# Nanobody substitutions against a bacterial maltose acetyltransferase domain-containing protein

The starting design is a nanobody set against a bacterial maltose acetyltransferase domain-containing protein, possibly just one domain of it.

Target sequence: MDRQSMLHSQKIYFCTDEELAKQQMQCLEILYDYNQTRPSEGEKRGEILQRLLGAVGDNCYLEPPLRANWGRHTYLGDNVYANFNLTLVDDTYIYIGNSVMIGPNVTIATAGHPIEPALCRE

Starting nanobody: DVQLQASGGGSVQAGGSLRLSCVASQNILSFVNIGWYRQVPGSQRERVALIAEAGIMYAGSVEGRFTISRDNAKNSIYLQMNNLKPEDSAVYYCRALDNDIYWGQGTQVTVSS

Structure prediction before any mutation:
Amino acid sequence: MDRQSMLHSQKIYFCTDEELAKQQMQCLEILYDYNQTRPSEGEKRGEILQRLLGAVGDNCYLEPPLRANWGRHTYLGDNVYANFNLTLVDDTYIYIGNSVMIGPNVTIATAGHPIEPALCRE
Amino acid sequence: DVQLQASGGGSVQAGGSLRLSCVASQNILSFVNIGWYRQVPGSQRERVALIAEAGIMYAGSVEGRFTISRDNAKNSIYLQMNNLKPEDSAVYYCRALDNDIYWGQGTQVTVSS
């Protein structure tokens, strides 16, 4: 069954293991860019953060360096501050609410596989 | 290469309702998130409502009054805005994220006293 036939049959196409690895690599490339921002580049850093995480509320700031194996499975509310070396092992969803202050060197880790793989773009 | 077409803005009196629509050029399930932002002149764009893999998120100022929804078959999202207040007046933008952020054109919402 070709891809177009799968779409017309209304079947959802899930990513293969190889495609998931490519998506994770894309997330890690964005994370690398985040950690390469200069202190004077606050607006750029904020824009990269919004591409990196699954969602980011207003007035969020995470001090570089930031560590994550995905980033895209982490969701922030409003007014979240994290000090240096926040580590996010977000194999499943991590939720950080509003008005949260996180000290340095905090690790938030989940267990298991992501709950649902992202749909593949083609 | 993602295109987002927003519509449905207009003028209403306080307490009124409006429904915004946004049509995407691709399957909306493929986005990390998609939703609505708004901007008052002189301010930054702020999140109003967002659909993501993990669920729906609202700005506190609109929770209980606004409802975001989607129709996957039409590649569309909607924002139902009830009990509108003058402070809801803004240009509303549809926004989607995959590896990059994509913006639709704005649609003006004006709420008069």

Numbering is sequential along each chain, not by an antibody scheme. The nanobody's CDR1 lies against the target loop residues G54 and R72, while CDR2 rests on three target tyrosines, Y75, Y93 and Y95. CDR3 meets the helical residues Q26, Q50 and R51, and framework R47 forms a salt bridge with target D78.

All structures here, and all verdicts on whether binding rises, falls or holds, come from computation rather than measurement. Each trial modifies the best design so far and is compared with it.

## L to Y at position 29, A to M at position 54

What happens with larger side chains in CDR1 and CDR2? Predicted affinity increases, and both substitutions are kept. Y29 gives up the leucine's contact with target L119. M54 lies against the same three tyrosines as the alanine and adds a backbone hydrogen bond to target Y75. That makes position 54 the likelier contributor, though neither change is tested alone.

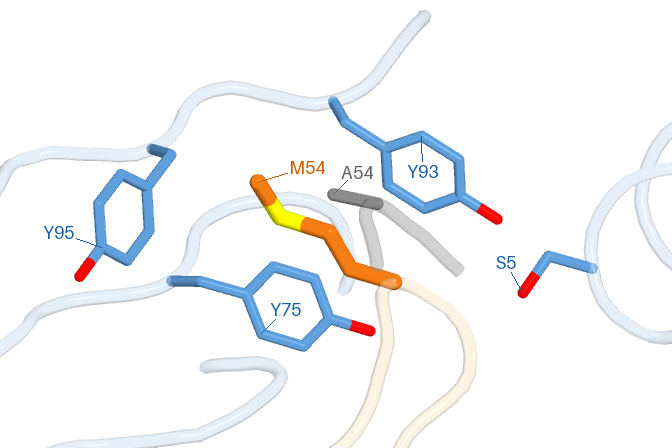
A to M at position 54 by target Y75, Y93 and Y95, with the old side chain gray, the new one orange and target residues blue. Each close-up shows one of several predicted models, with close polar atoms joined by dashes; the text counts only contacts that most of the models share.

## L to K at position 50

How does a positive charge fare at this CDR2 position? The calculation strongly disfavors it. L50 only grazes target A55, and the lysine variant has no reliable placement on the target. The leucine may fill a sheltered space poorly suited to a charge.

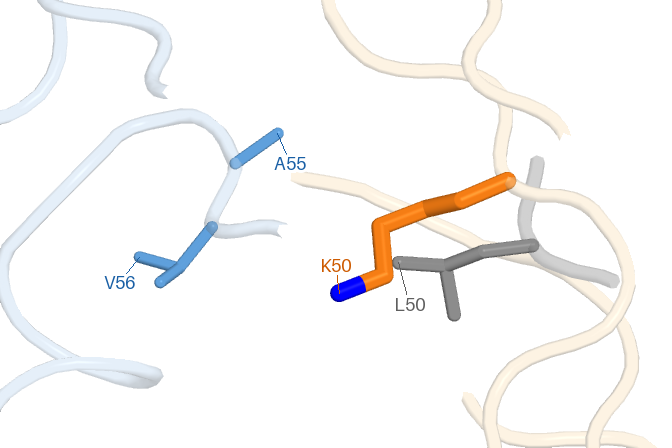
L to K at position 50, with target A55 and V56.

## D to T at position 98, I to E at position 101

What comes of moving an acidic side chain along CDR3? Predicted affinity drops sharply. Beforehand, the backbone of D98 hydrogen-bonds to target R72 and I101 rests against target R51. Afterward, the complex cannot be modelled with confidence. Repulsion between E101 and nearby target E47 is plausible, but either substitution could be responsible.

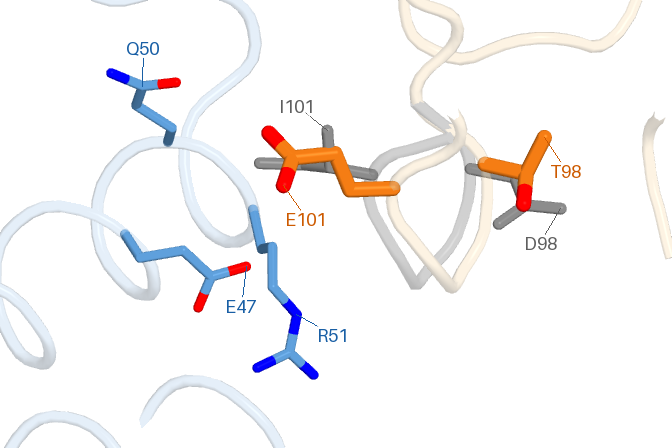
D to T at position 98 and I to E at position 101, overlaid on the earlier pose with target E47, Q50 and R51.

## V to Q at position 32, N to V at position 33

What if two CDR1 neighbors trade polar and nonpolar character? The pair is predicted to destabilize the complex severely, leaving no dependable pose. V32 normally sits against target G54 and R72, and N33 hydrogen-bonds to the backbone of that glycine. A valine side chain cannot make this bond, which may account for part of the loss.

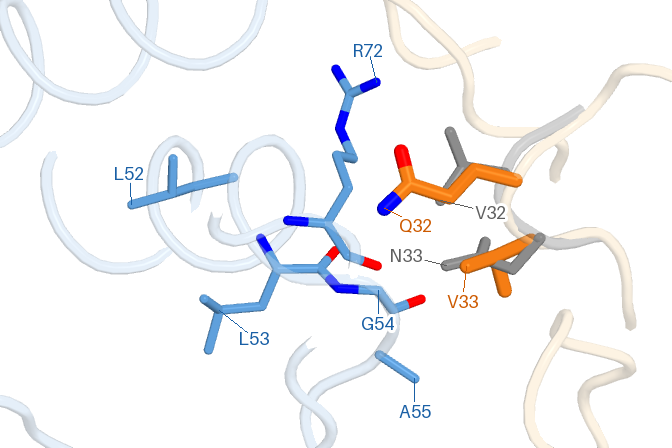
V to Q at position 32 and N to V at position 33, overlaid on the earlier pose with target G54 and R72.

## G to V at position 55

What does adding a side chain here in CDR2 do? The calculation favors it, and V55 joins the best design so far. The glycine has no lasting target contact, whereas valine nestles against Y75 and Y95 on the target's strands. Covering these rings with a nonpolar group apparently outweighs losing the backbone hydrogen bond from M54 to Y75.

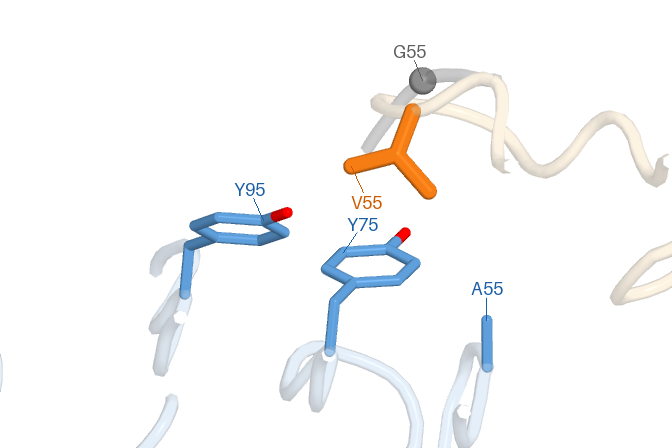
G to V at position 55, with the old binder overlaid on the new pose by target A55, Y75 and Y95.

## I to L at position 101

Does the branching of this CDR3 side chain matter? Predicted affinity is essentially unchanged, so isoleucine stays. Both isomers lean on target R51, presumably offering similar nonpolar surface to its long side chain.

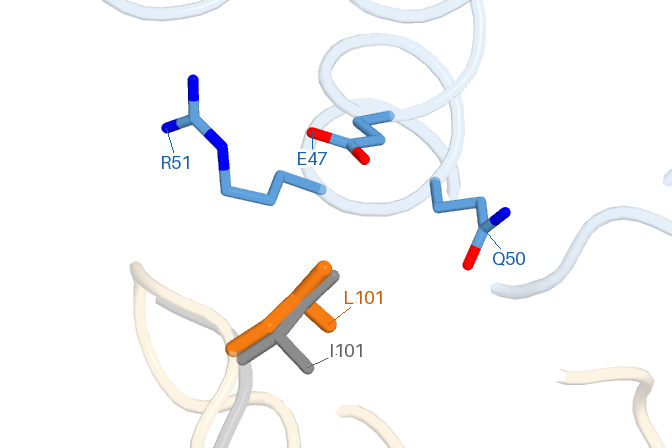
I to L at position 101, with target E47, Q50 and R51.

## I to A at position 101

How does a smaller side chain fare in the same place? Predicted affinity decreases. Alanine no longer reaches target R51, and the hydrogen bond from binder R95 to target Q50 disappears. Binder E53 gains a salt bridge to target R3 and binder M57 settles against target A55, without making up the difference. Position 101 appears to need some bulk.

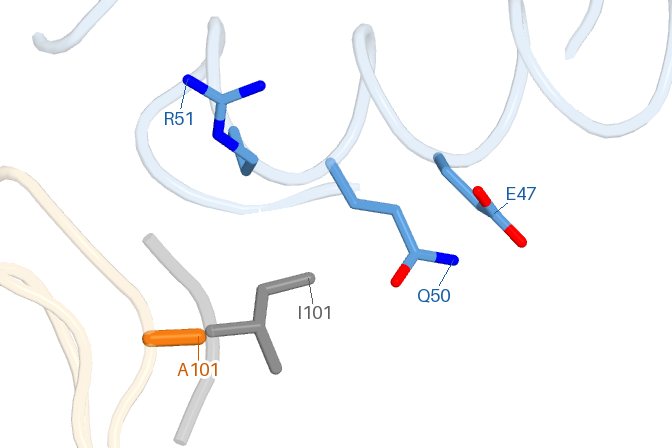
I to A at position 101, with target E47, Q50 and R51.

## L to S at position 50

What does a small polar residue do at this CDR2 site? It causes a large fall in predicted affinity. The light touch on target A55 is gone, as is the salt bridge from binder D100 to target R51. Since lysine also fares badly, leucine's nonpolar bulk may support the binding surface more than its direct contact suggests.

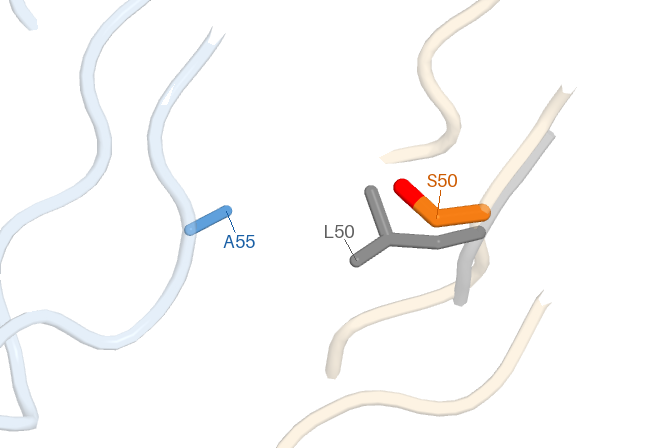
L to S at position 50, with target A55.

## V to G at position 55, D to M at position 100

What follows from restoring glycine in CDR2 and removing a CDR3 charge? The combination is disfavored by the calculation. G55 loses hold of target Y75 and Y95, while M100 merely brushes target R51 where aspartate forms a salt bridge. New bonds from binder Y29 and E53 to target M1 and R3, respectively, do not compensate. Undoing the valine could explain the result alone, so the value of D100 remains uncertain.

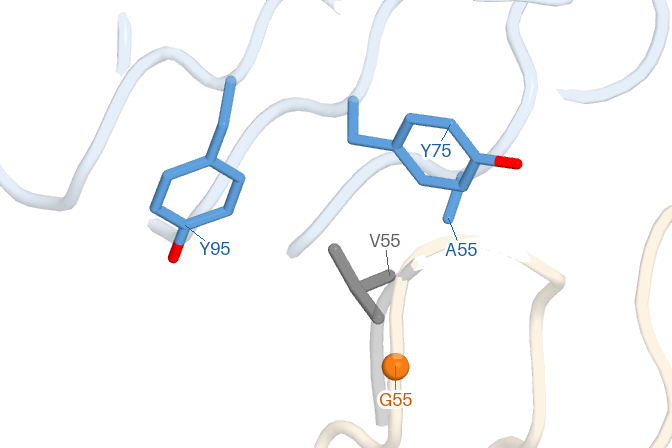
V to G at position 55, with target A55, Y75 and Y95.

## Y to S at position 29

What is the effect of removing this CDR1 ring? The calculation is indifferent, and tyrosine remains. In the best design so far, Y29 lies against target I12 and L119. Serine loses both contacts, and binder S30 leaves target R121, suggesting that this edge of the interface contributes little.

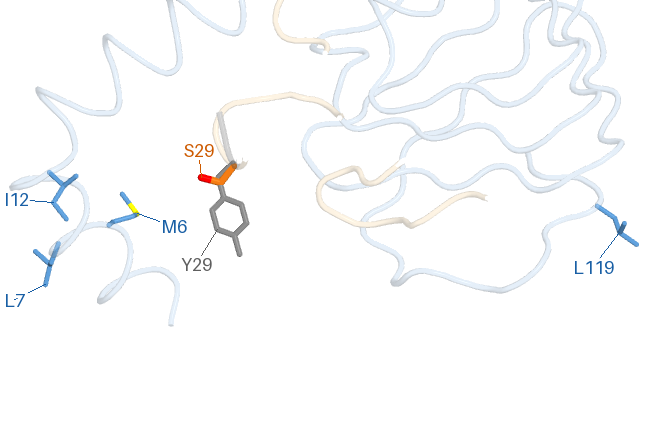
Y to S at position 29, with target I12 and L119.

## Y to L at position 29, I to D at position 101

How do leucine in CDR1 and aspartate in CDR3 fare together? They are predicted to destabilize the complex greatly. L29 loses target I12 and only skims L119, and D101 scarcely meets target R51. Binder R95 loses its bond to target Q50, while N99 and D100 lose theirs to R51. Because position 29 tolerates serine, the aspartate is the likelier cause, perhaps by replacing nonpolar packing with a charge near target E47.

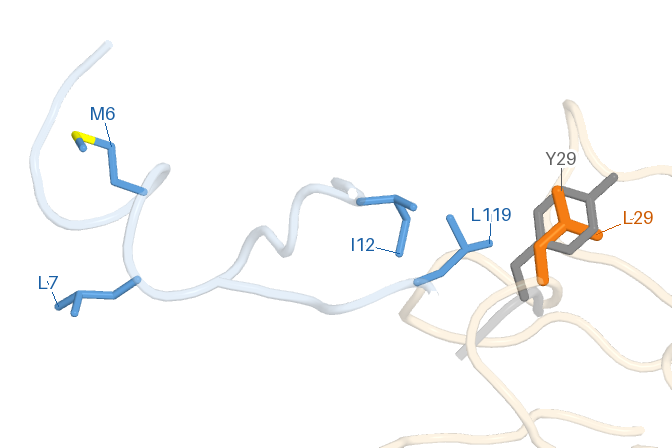
Y to L at position 29, with target I12 and L119.

## V to G at position 55, L to K at position 97

What happens when the CDR2 glycine returns alongside a CDR3 lysine? Predicted affinity declines. G55 again loses the target tyrosines. K97 keeps the leucine's contact with target R51, reaches G54 and hydrogen-bonds to the backbone of R51 and L53. The binder shifts, gaining contacts at target Y75 and L76, but its R47 loses salt bridges to D58 and D78, and its V32 leaves G54. The lysine's own effect cannot be separated out.

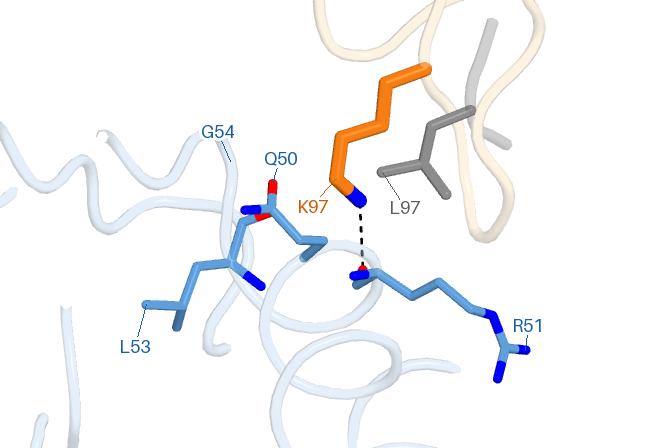
L to K at position 97, with target Q50, R51, L53 and G54.

## M to F at position 57

How does an aromatic ring fare at this CDR2 position? The calculation disfavors it heavily. M57 lightly touches target A55 through G57, plus L76 and G77, whereas phenylalanine makes no persistent contact. The salt bridge from binder R47 to target D58 also goes, as does packing on target Q26 and R121. A rigid ring may fit this surface less well than a flexible chain.

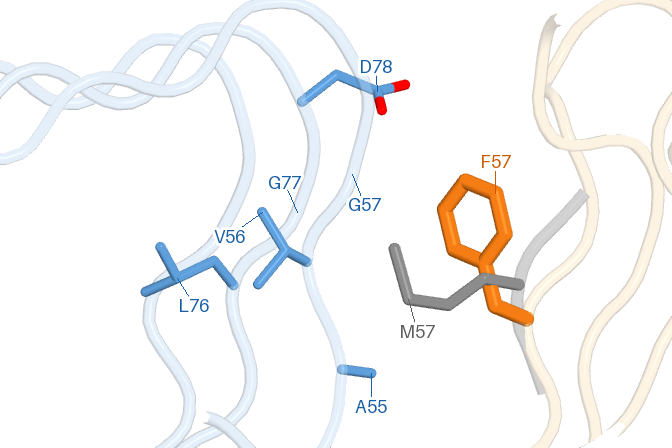
M to F at position 57, with target A55, V56, G57, L76 and G77.

## N to Y at position 99

What does a larger polar residue do here in CDR3? Predicted affinity holds about level, so asparagine stays. Tyrosine preserves the hydrogen bonds to target Q26 and R51, the latter through its backbone, and adds packing on I30. Binder S30 also gains a bond to target R121. However, target R72 loses its bond to position 99 and its contact with binder V32, so gains and losses may cancel.

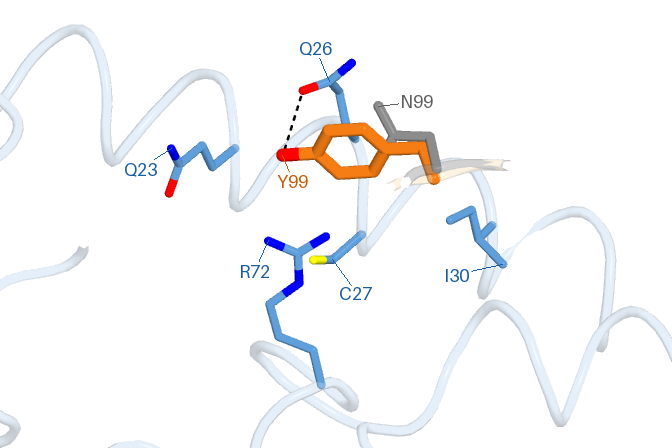
N to Y at position 99, with target Q26, I30 and R72.

## L to N at position 97, I to L at position 101

What comes of pairing an amide with a leucine in CDR3? The pair is predicted to stabilize the complex, and both substitutions are carried forward. N97 exchanges packing on target R51 for hydrogen bonds to the backbone of Q50 and R51. L101 rests on target E47 as well as R51, while binder S30 leaves target R121. L101 alone makes no clear difference, which points to the asparagine's bonds, though the two may cooperate.

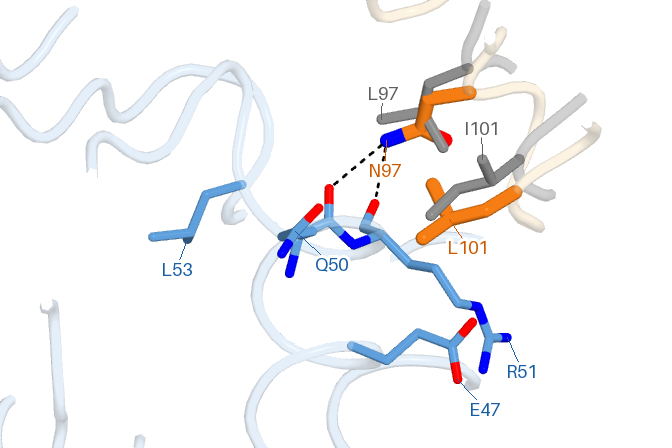
L to N at position 97 and I to L at position 101, with target E47, Q50 and R51.

## E to F at position 53, L to H at position 101

How do rings in CDR2 and CDR3 fare together? Predicted affinity falls steeply, and no trustworthy pose emerges. Before the change, E53 hydrogen-bonds to target Y93 and touches P117, while L101 rests on target E47 and R51. Phenylalanine cannot form that bond and histidine is more polar than leucine, so either could contribute.

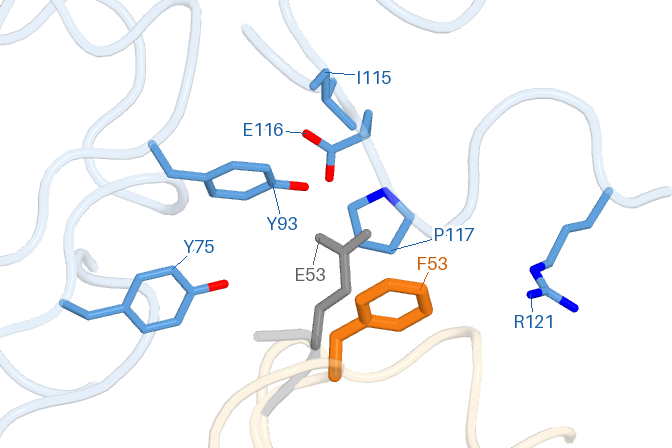
E to F at position 53, overlaid on the earlier pose with target Y93 and P117.

## M to K at position 54

What does a positive charge do at this CDR2 site? It is favored by the calculation and is kept. At this stage M54 contacts target Y75 and Y93, and lysine reaches Y95 too. The starting alanine also touches all three, so contact alone is an incomplete explanation. Lysine's long chain may cover the rings while its charge attracts their faces.

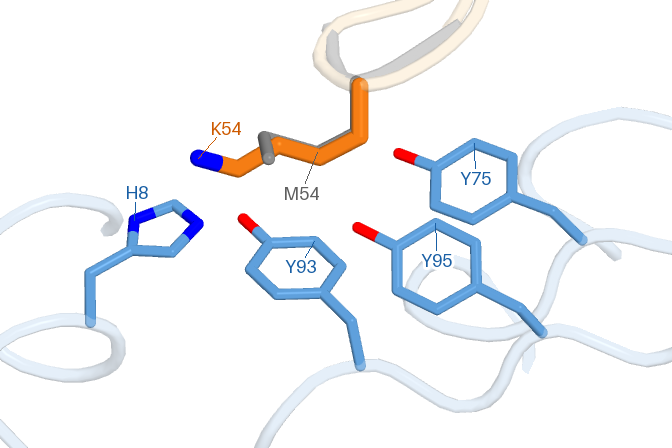
M to K at position 54, with target Y75, Y93 and Y95.

## The resulting design

The best design overall carries Y29, K54, V55, N97 and L101. Its predicted affinity is far above that of the starting nanobody, and its interface is modelled with confidence.

Final nanobody: DVQLQASGGGSVQAGGSLRLSCVASQNIYSFVNIGWYRQVPGSQRERVALIAEKVIMYAGSVEGRFTISRDNAKNSIYLQMNNLKPEDSAVYYCRANDNDLYWGQGTQVTVSS

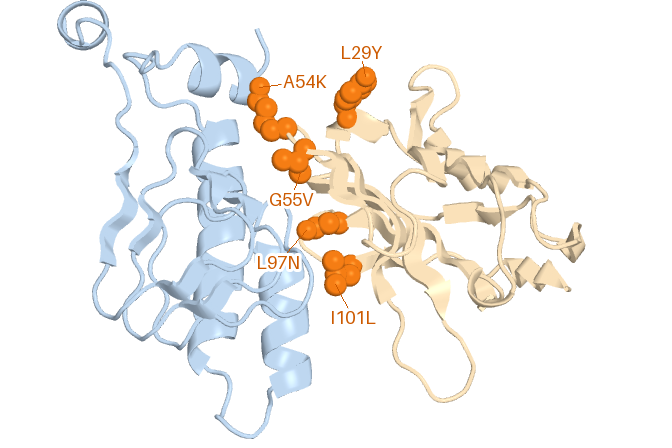
The whole final complex, with the target pale blue, the binder pale orange and side chains that differ from the start as orange spheres.

## What this target wants from a binder

On the target's tyrosine patch, the predictions favor lysine at binder position 54 and nonpolar valine at 55. At the helix bearing target Q50 and R51, they favor asparagine at 97 to bond with the backbone, and leucine or isoleucine at 101 to pack on the arginine.

The final model also retains binder V32 and N33 at target G54, R47 paired with D58 and D78, E53 bonded to Y93, R95 bonded to Q50, and D100 paired with R51, although none is tested alone. Position 29 tolerates serine, and 99 accepts tyrosine.

The predictions argue against replacing L50 with lysine or serine, M57 with phenylalanine, or V55 with glycine. At 101 they disfavor alanine, and acidic residues and histidine also look risky, though those appear only alongside other substitutions.